# A helical minibinder against a 14-3-3 protein

The starting design is a 74-residue minibinder that lays its first helix across a helical surface of its target, a eukaryotic 14-3-3 domain-containing protein.

Target sequence: MLKVVNQRMGDYHRYLAEFLTGEARKVSATQAHEAYKSATEVAQTELAPTHPIRLGLALNFSVFYYEILNSPDRACHLAKQAFDDAIAELDTLSEESYKDSTLIMQLLRDNLTLWTSDLQEETDKADENKVEPADESK

Starting binder sequence: MNTEAKIVIAVVIANLVDQFRRSGPEVSKSGLQTVLDSADEVLAEVAKEENEEIRRHLTAMLEDAKAELRRMMQ

Along helix 1, binder A5, V8 and I9 gather around target A39, binder V12 meets target G56, L57 and N60, and binder F20 rests against target L103 and I104. The following loop and helix 2 reach target P52, I53, E96 and D100.

All structures and outcomes here are computed predictions, untested by experiment. Each candidate carries one swap in the binder and is compared with the baseline, the best design so far.

## Helix 1 and its neighbouring helix

Q: How does E4→N, early in helix 1, fare?

A: It comes out behind in the prediction, so E4 stays. The glutamate lies against target A35, whereas the candidate with the shorter, neutral asparagine cannot be placed reliably. That contact alone does not explain the loss.

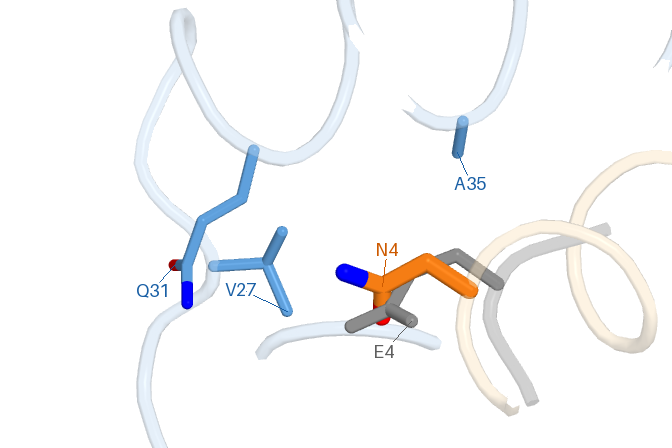
E4→N is shown near target V27, Q31 and A35, with the old side chain gray, the new one orange and target residues blue. These views use one predicted model apiece and draw its polar contacts as dashes; only those that persist from model to model count as bonds in the text.

Q: What does I9→F do, further along helix 1?

A: This candidate comes out far ahead and becomes the baseline. Isoleucine reaches only target A39, while phenylalanine also meets V42, A43, I53 and L57. The larger ring probably fills a hydrophobic pocket between target helices.

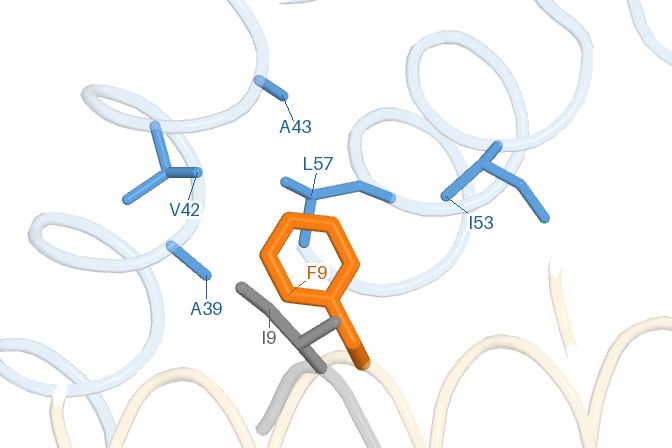
I9→F is shown with target A39, V42, A43, I53 and L57.

Q: What follows from F20→V, late in helix 1?

A: The prediction puts it far behind. Phenylalanine covers target L103 and I104, and with valine no dependable arrangement emerges. A short, branched side chain may be unable to span that nonpolar patch.

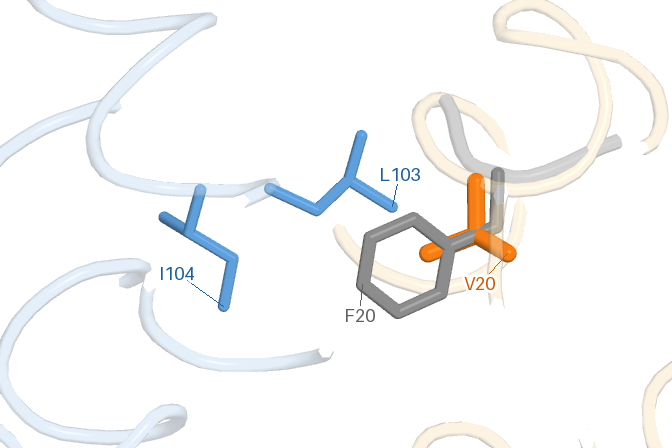
F20→V is laid onto the baseline's pose beside target L103 and I104.

Q: How does F20→M compare at the same position?

A: It falls far behind, and F20 is retained. Methionine keeps target L103 but loses I104. Elsewhere, binder S30 gains a hydrogen bond to target D100, and binder R22 nears the like charge of target R8. Together with valine, this suggests that the patch prefers a broad ring.

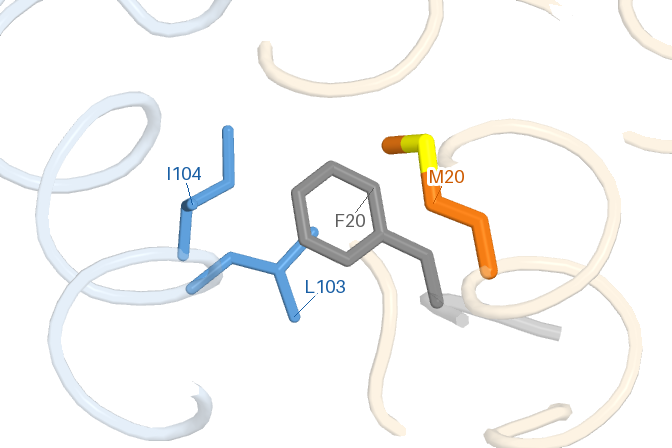
F20→M appears beside target L103 and I104.

Q: Where does S38→M, in helix 2, land?

A: Far behind the baseline, so S38 remains. Both side chains touch target I53, but with methionine the binder shifts and its I13 loses contact with I53. There may be little room for a longer side chain.

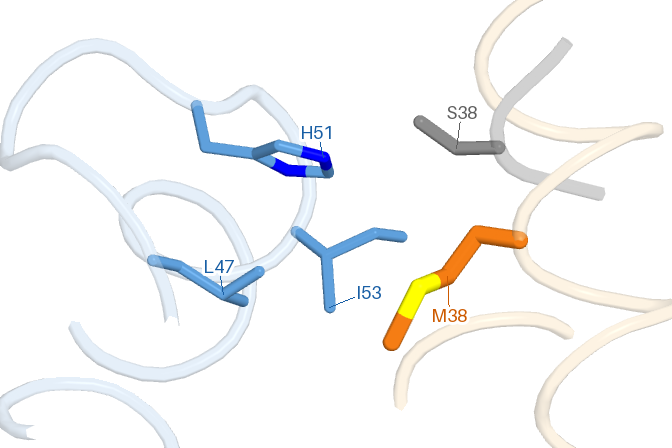
S38→M is drawn with target L47, H51 and I53.

## The middle of helix 1

Q: What is the effect of N15→D?

A: The candidate comes out level and is not carried forward. Asparagine touches target M9 and hydrogen-bonds to target N60. Aspartate lies against target Y12 instead, while binder R22 approaches target R8. That hydrogen bond seems dispensable when the replacement is similarly small and polar.

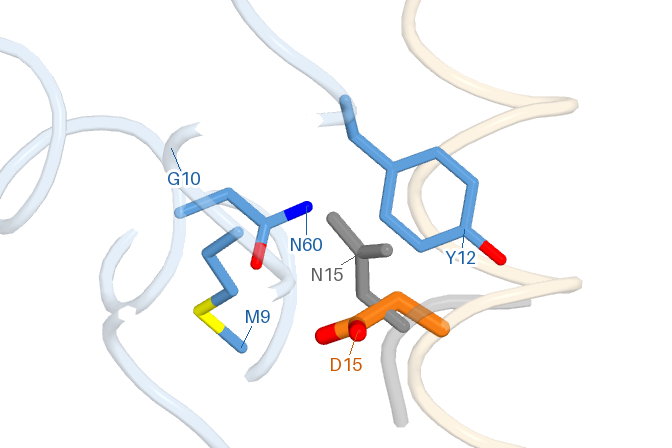
N15→D is shown among target M9, G10, Y12 and N60.

Q: And what about N15→L?

A: It comes out far behind in the prediction. The contacts with target M9 and N60 give way to an uncertain placement of the binder. Leucine is close to asparagine in size, so lost polarity is a plausible cause.

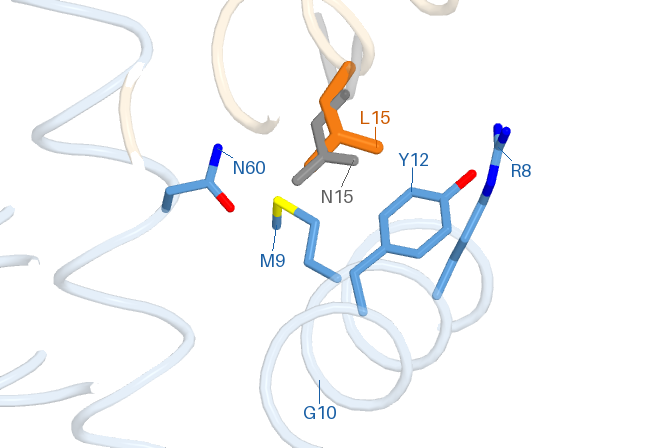
N15→L appears with target R8, M9, G10, Y12 and N60.

Q: How does V11→E, one turn earlier, perform?

A: It comes out ahead, and E11 joins F9 in the baseline. Valine touches target Y12; glutamate keeps that contact and also reaches target H13, forming a hydrogen bond. Its length and carboxylate probably suit this partly polar spot.

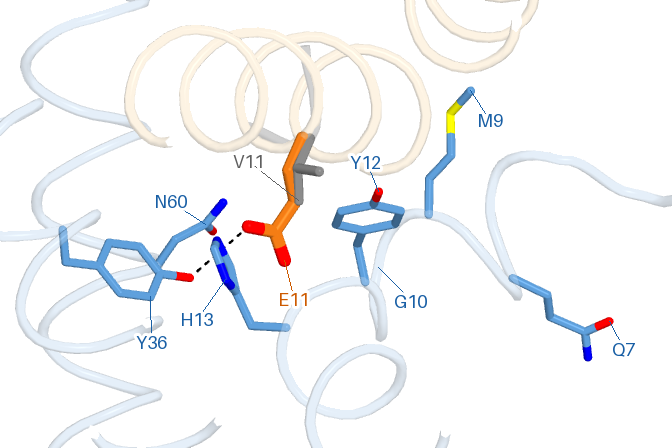
V11→E is drawn with nearby target residues including Y12, H13 and Y36.

Q: With E11 in place, what does N15→Y do?

A: This swap lands far behind, leaving N15 in place. Asparagine now only grazes target M9 and N60, yet with tyrosine the model finds no convincing fit. Taken with aspartate and leucine, this points to a need for a compact, polar residue.

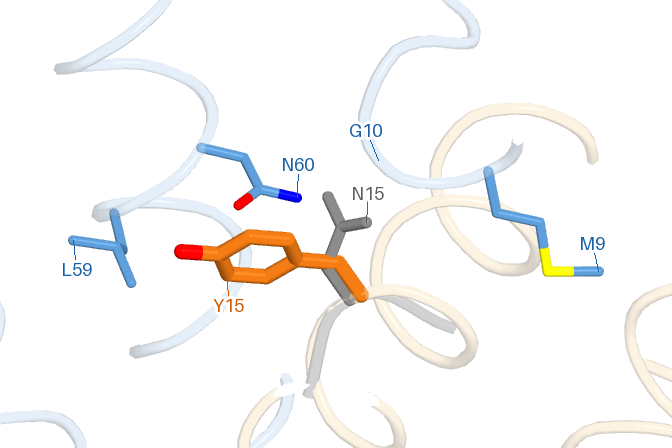
N15→Y is overlaid on the baseline's pose near target M9, G10, L59 and N60.

## The face of helix 2

Q: What happens with G31→L, near the start of helix 2?

A: The prediction places it far ahead, making it the new baseline. Glycine only brushes target E96 and D100. Leucine sits against target P52 and D100, and its backbone hydrogen-bonds to D100. The binder shifts, its S28 and S30 gain hydrogen bonds to D100, and its A5 meets target S38. In exchange, binder L16 loses target I53 and I104, and binder F20 loses D100. Leucine probably fills a gap and helps seat the neighbouring serines.

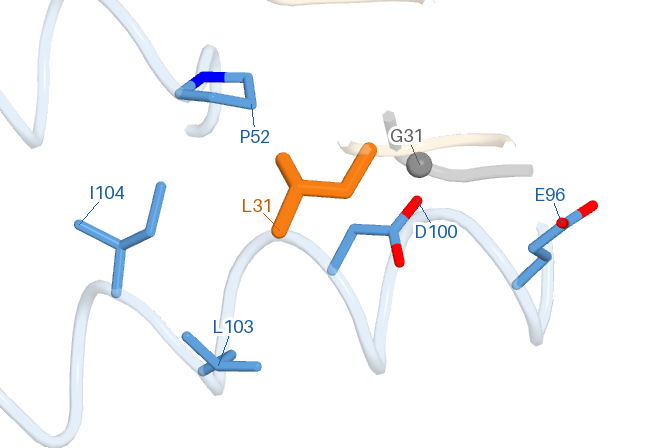
G31→L is shown with target P52, E96, D100, L103 and I104.

Q: How does V35→Y, a turn further on, compare?

A: It comes out about even, so V35 stays. Valine skims target I53, while tyrosine contacts P52 and I53 and hydrogen-bonds to the P52 backbone. The binder also moves and its A5 leaves target S38, which may offset the added contacts.

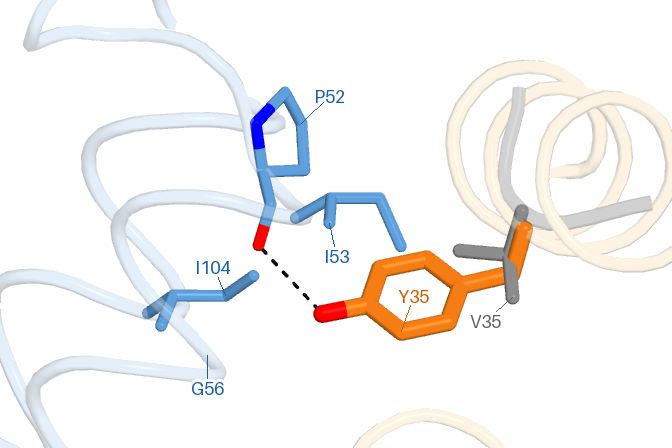
V35→Y appears beside target P52, I53, G56 and I104.

Q: What does L31→R do to the design?

A: It drops far behind, and L31 is kept. Leucine's fit against target P52 and D100 is replaced by an unreliable placement. Although arginine could in principle pair with D100, the site seems to prefer moderate nonpolar bulk to either glycine or a long, charged chain.

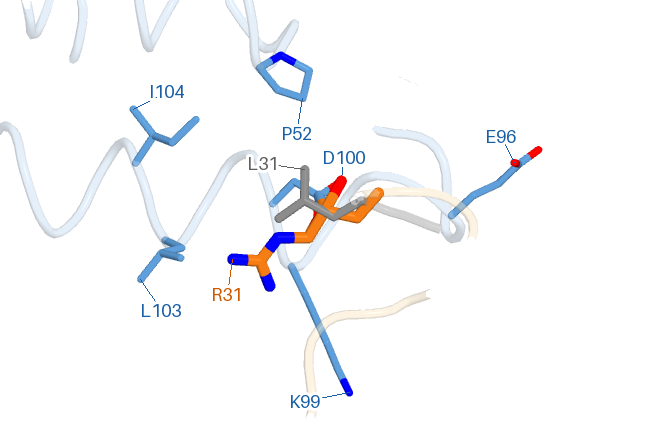
L31→R is drawn with target P52, E96, K99, D100, L103 and I104.

## Along helix 1 and the N-terminus

Q: How does S23→K, at the end of helix 1, fare?

A: The prediction is essentially unchanged, and S23 remains. Serine has no consistent partner, whereas lysine reaches target L103 as the binder shifts. This peripheral contact apparently adds little.

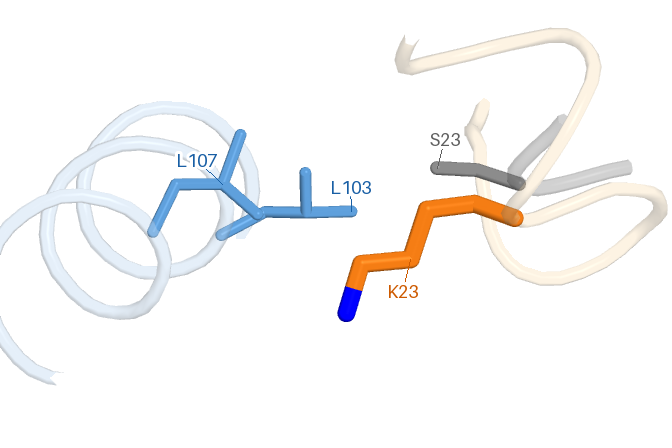
S23→K is shown near target L103 and L107.

Q: What comes of Q19→Y, one turn back?

A: It runs level with the baseline and is not adopted. Either side chain rests on target L107, and with tyrosine binder L16 loses target G56. The ring finds no new partner, which may be why it brings no gain.

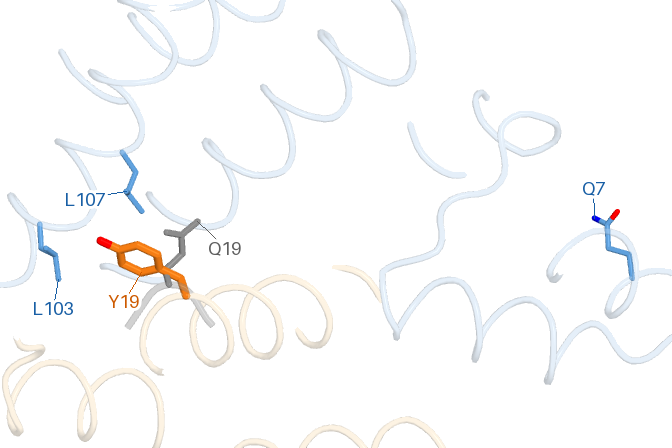
Q19→Y appears with target Q7, L103 and L107.

Q: Where does F9→A leave the candidate?

A: Far behind in the prediction, so F9 stays. Alanine holds none of the ring's contacts with target A39, V42, A43, I53 and L57. The binder shifts, and its A5 loses target S38 and A39. As with isoleucine, the pocket is probably underfilled.

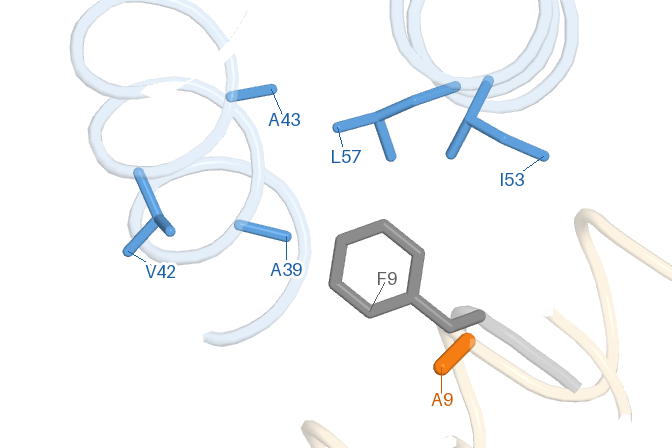
F9→A is drawn among target A39, V42, A43, I53 and L57.

Q: What is the result of I7→L, early in helix 1?

A: The two come out about even, and I7 is retained. Isoleucine touches target L16; leucine meets target M9 in a shifted pose, where binder E11 gains a hydrogen bond to target Y36. One nonpolar contact seems to substitute for another.

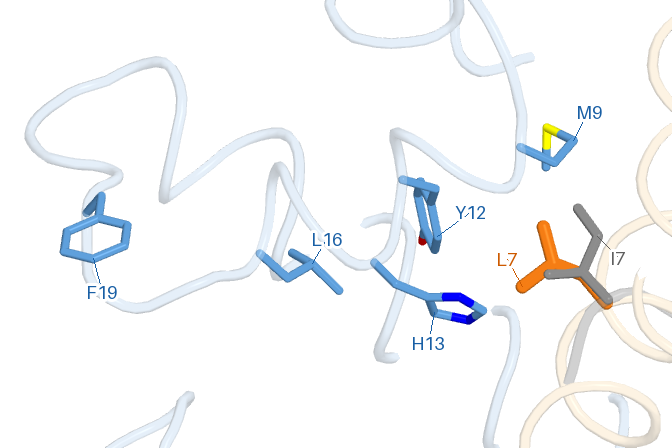
I7→L is shown with target M9, Y12, H13, L16 and F19.

Q: How does M1→F, at the N-terminus, turn out?

A: It comes out behind, so M1 stays. Methionine is only marginally in touch with target V42. Phenylalanine settles against it, but binder A5 loses target S38, suggesting that the ring disturbs the seating of the helix.

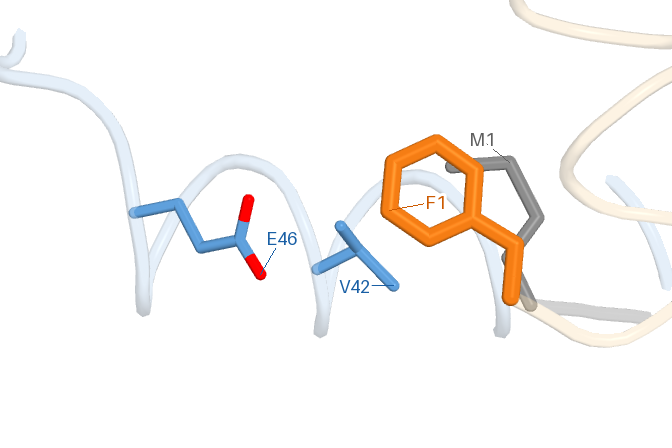
M1→F appears beside target V42 and E46.

## The whole interface

The best design in the series combines I9→F, V11→E and G31→L. It comes out far ahead of the start, with a confidently predicted interface.

Final binder sequence: MNTEAKIVFAEVIANLVDQFRRSGPEVSKSLLQTVLDSADEVLAEVAKEENEEIRRHLTAMLEDAKAELRRMMQ

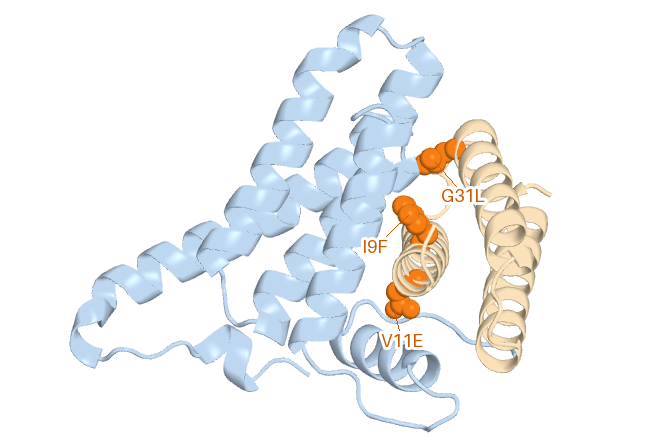
The final complex is shown with the target pale blue, the binder pale orange and the side chains changed from the start as orange spheres.

For this target, the predictions favor two hydrophobic anchors on the binder. One is an aromatic ring at position 9, in the pocket of target A39, V42, A43, I53 and L57. The other is leucine at 31, against target P52 and D100, with binder S28 and S30 hydrogen-bonding to D100. Binder A5, V8 and V12 supply compact nonpolar contacts around the first anchor.

They also favor a small polar residue at binder position 15, serine over methionine at 38, glutamate at 4 and 11, and phenylalanine at 20. The case for E11 and F20 rests on the earlier comparisons, since neither shows a steady contact in the final model.

The binder choices to avoid, by these predictions, are smaller side chains at 9, valine or methionine at 20, leucine or tyrosine at 15, glycine or arginine at 31, and phenylalanine at 1. The swaps tried at 7, 19, 23 and 35 are tolerated but bring no predicted gain, even where they add contacts.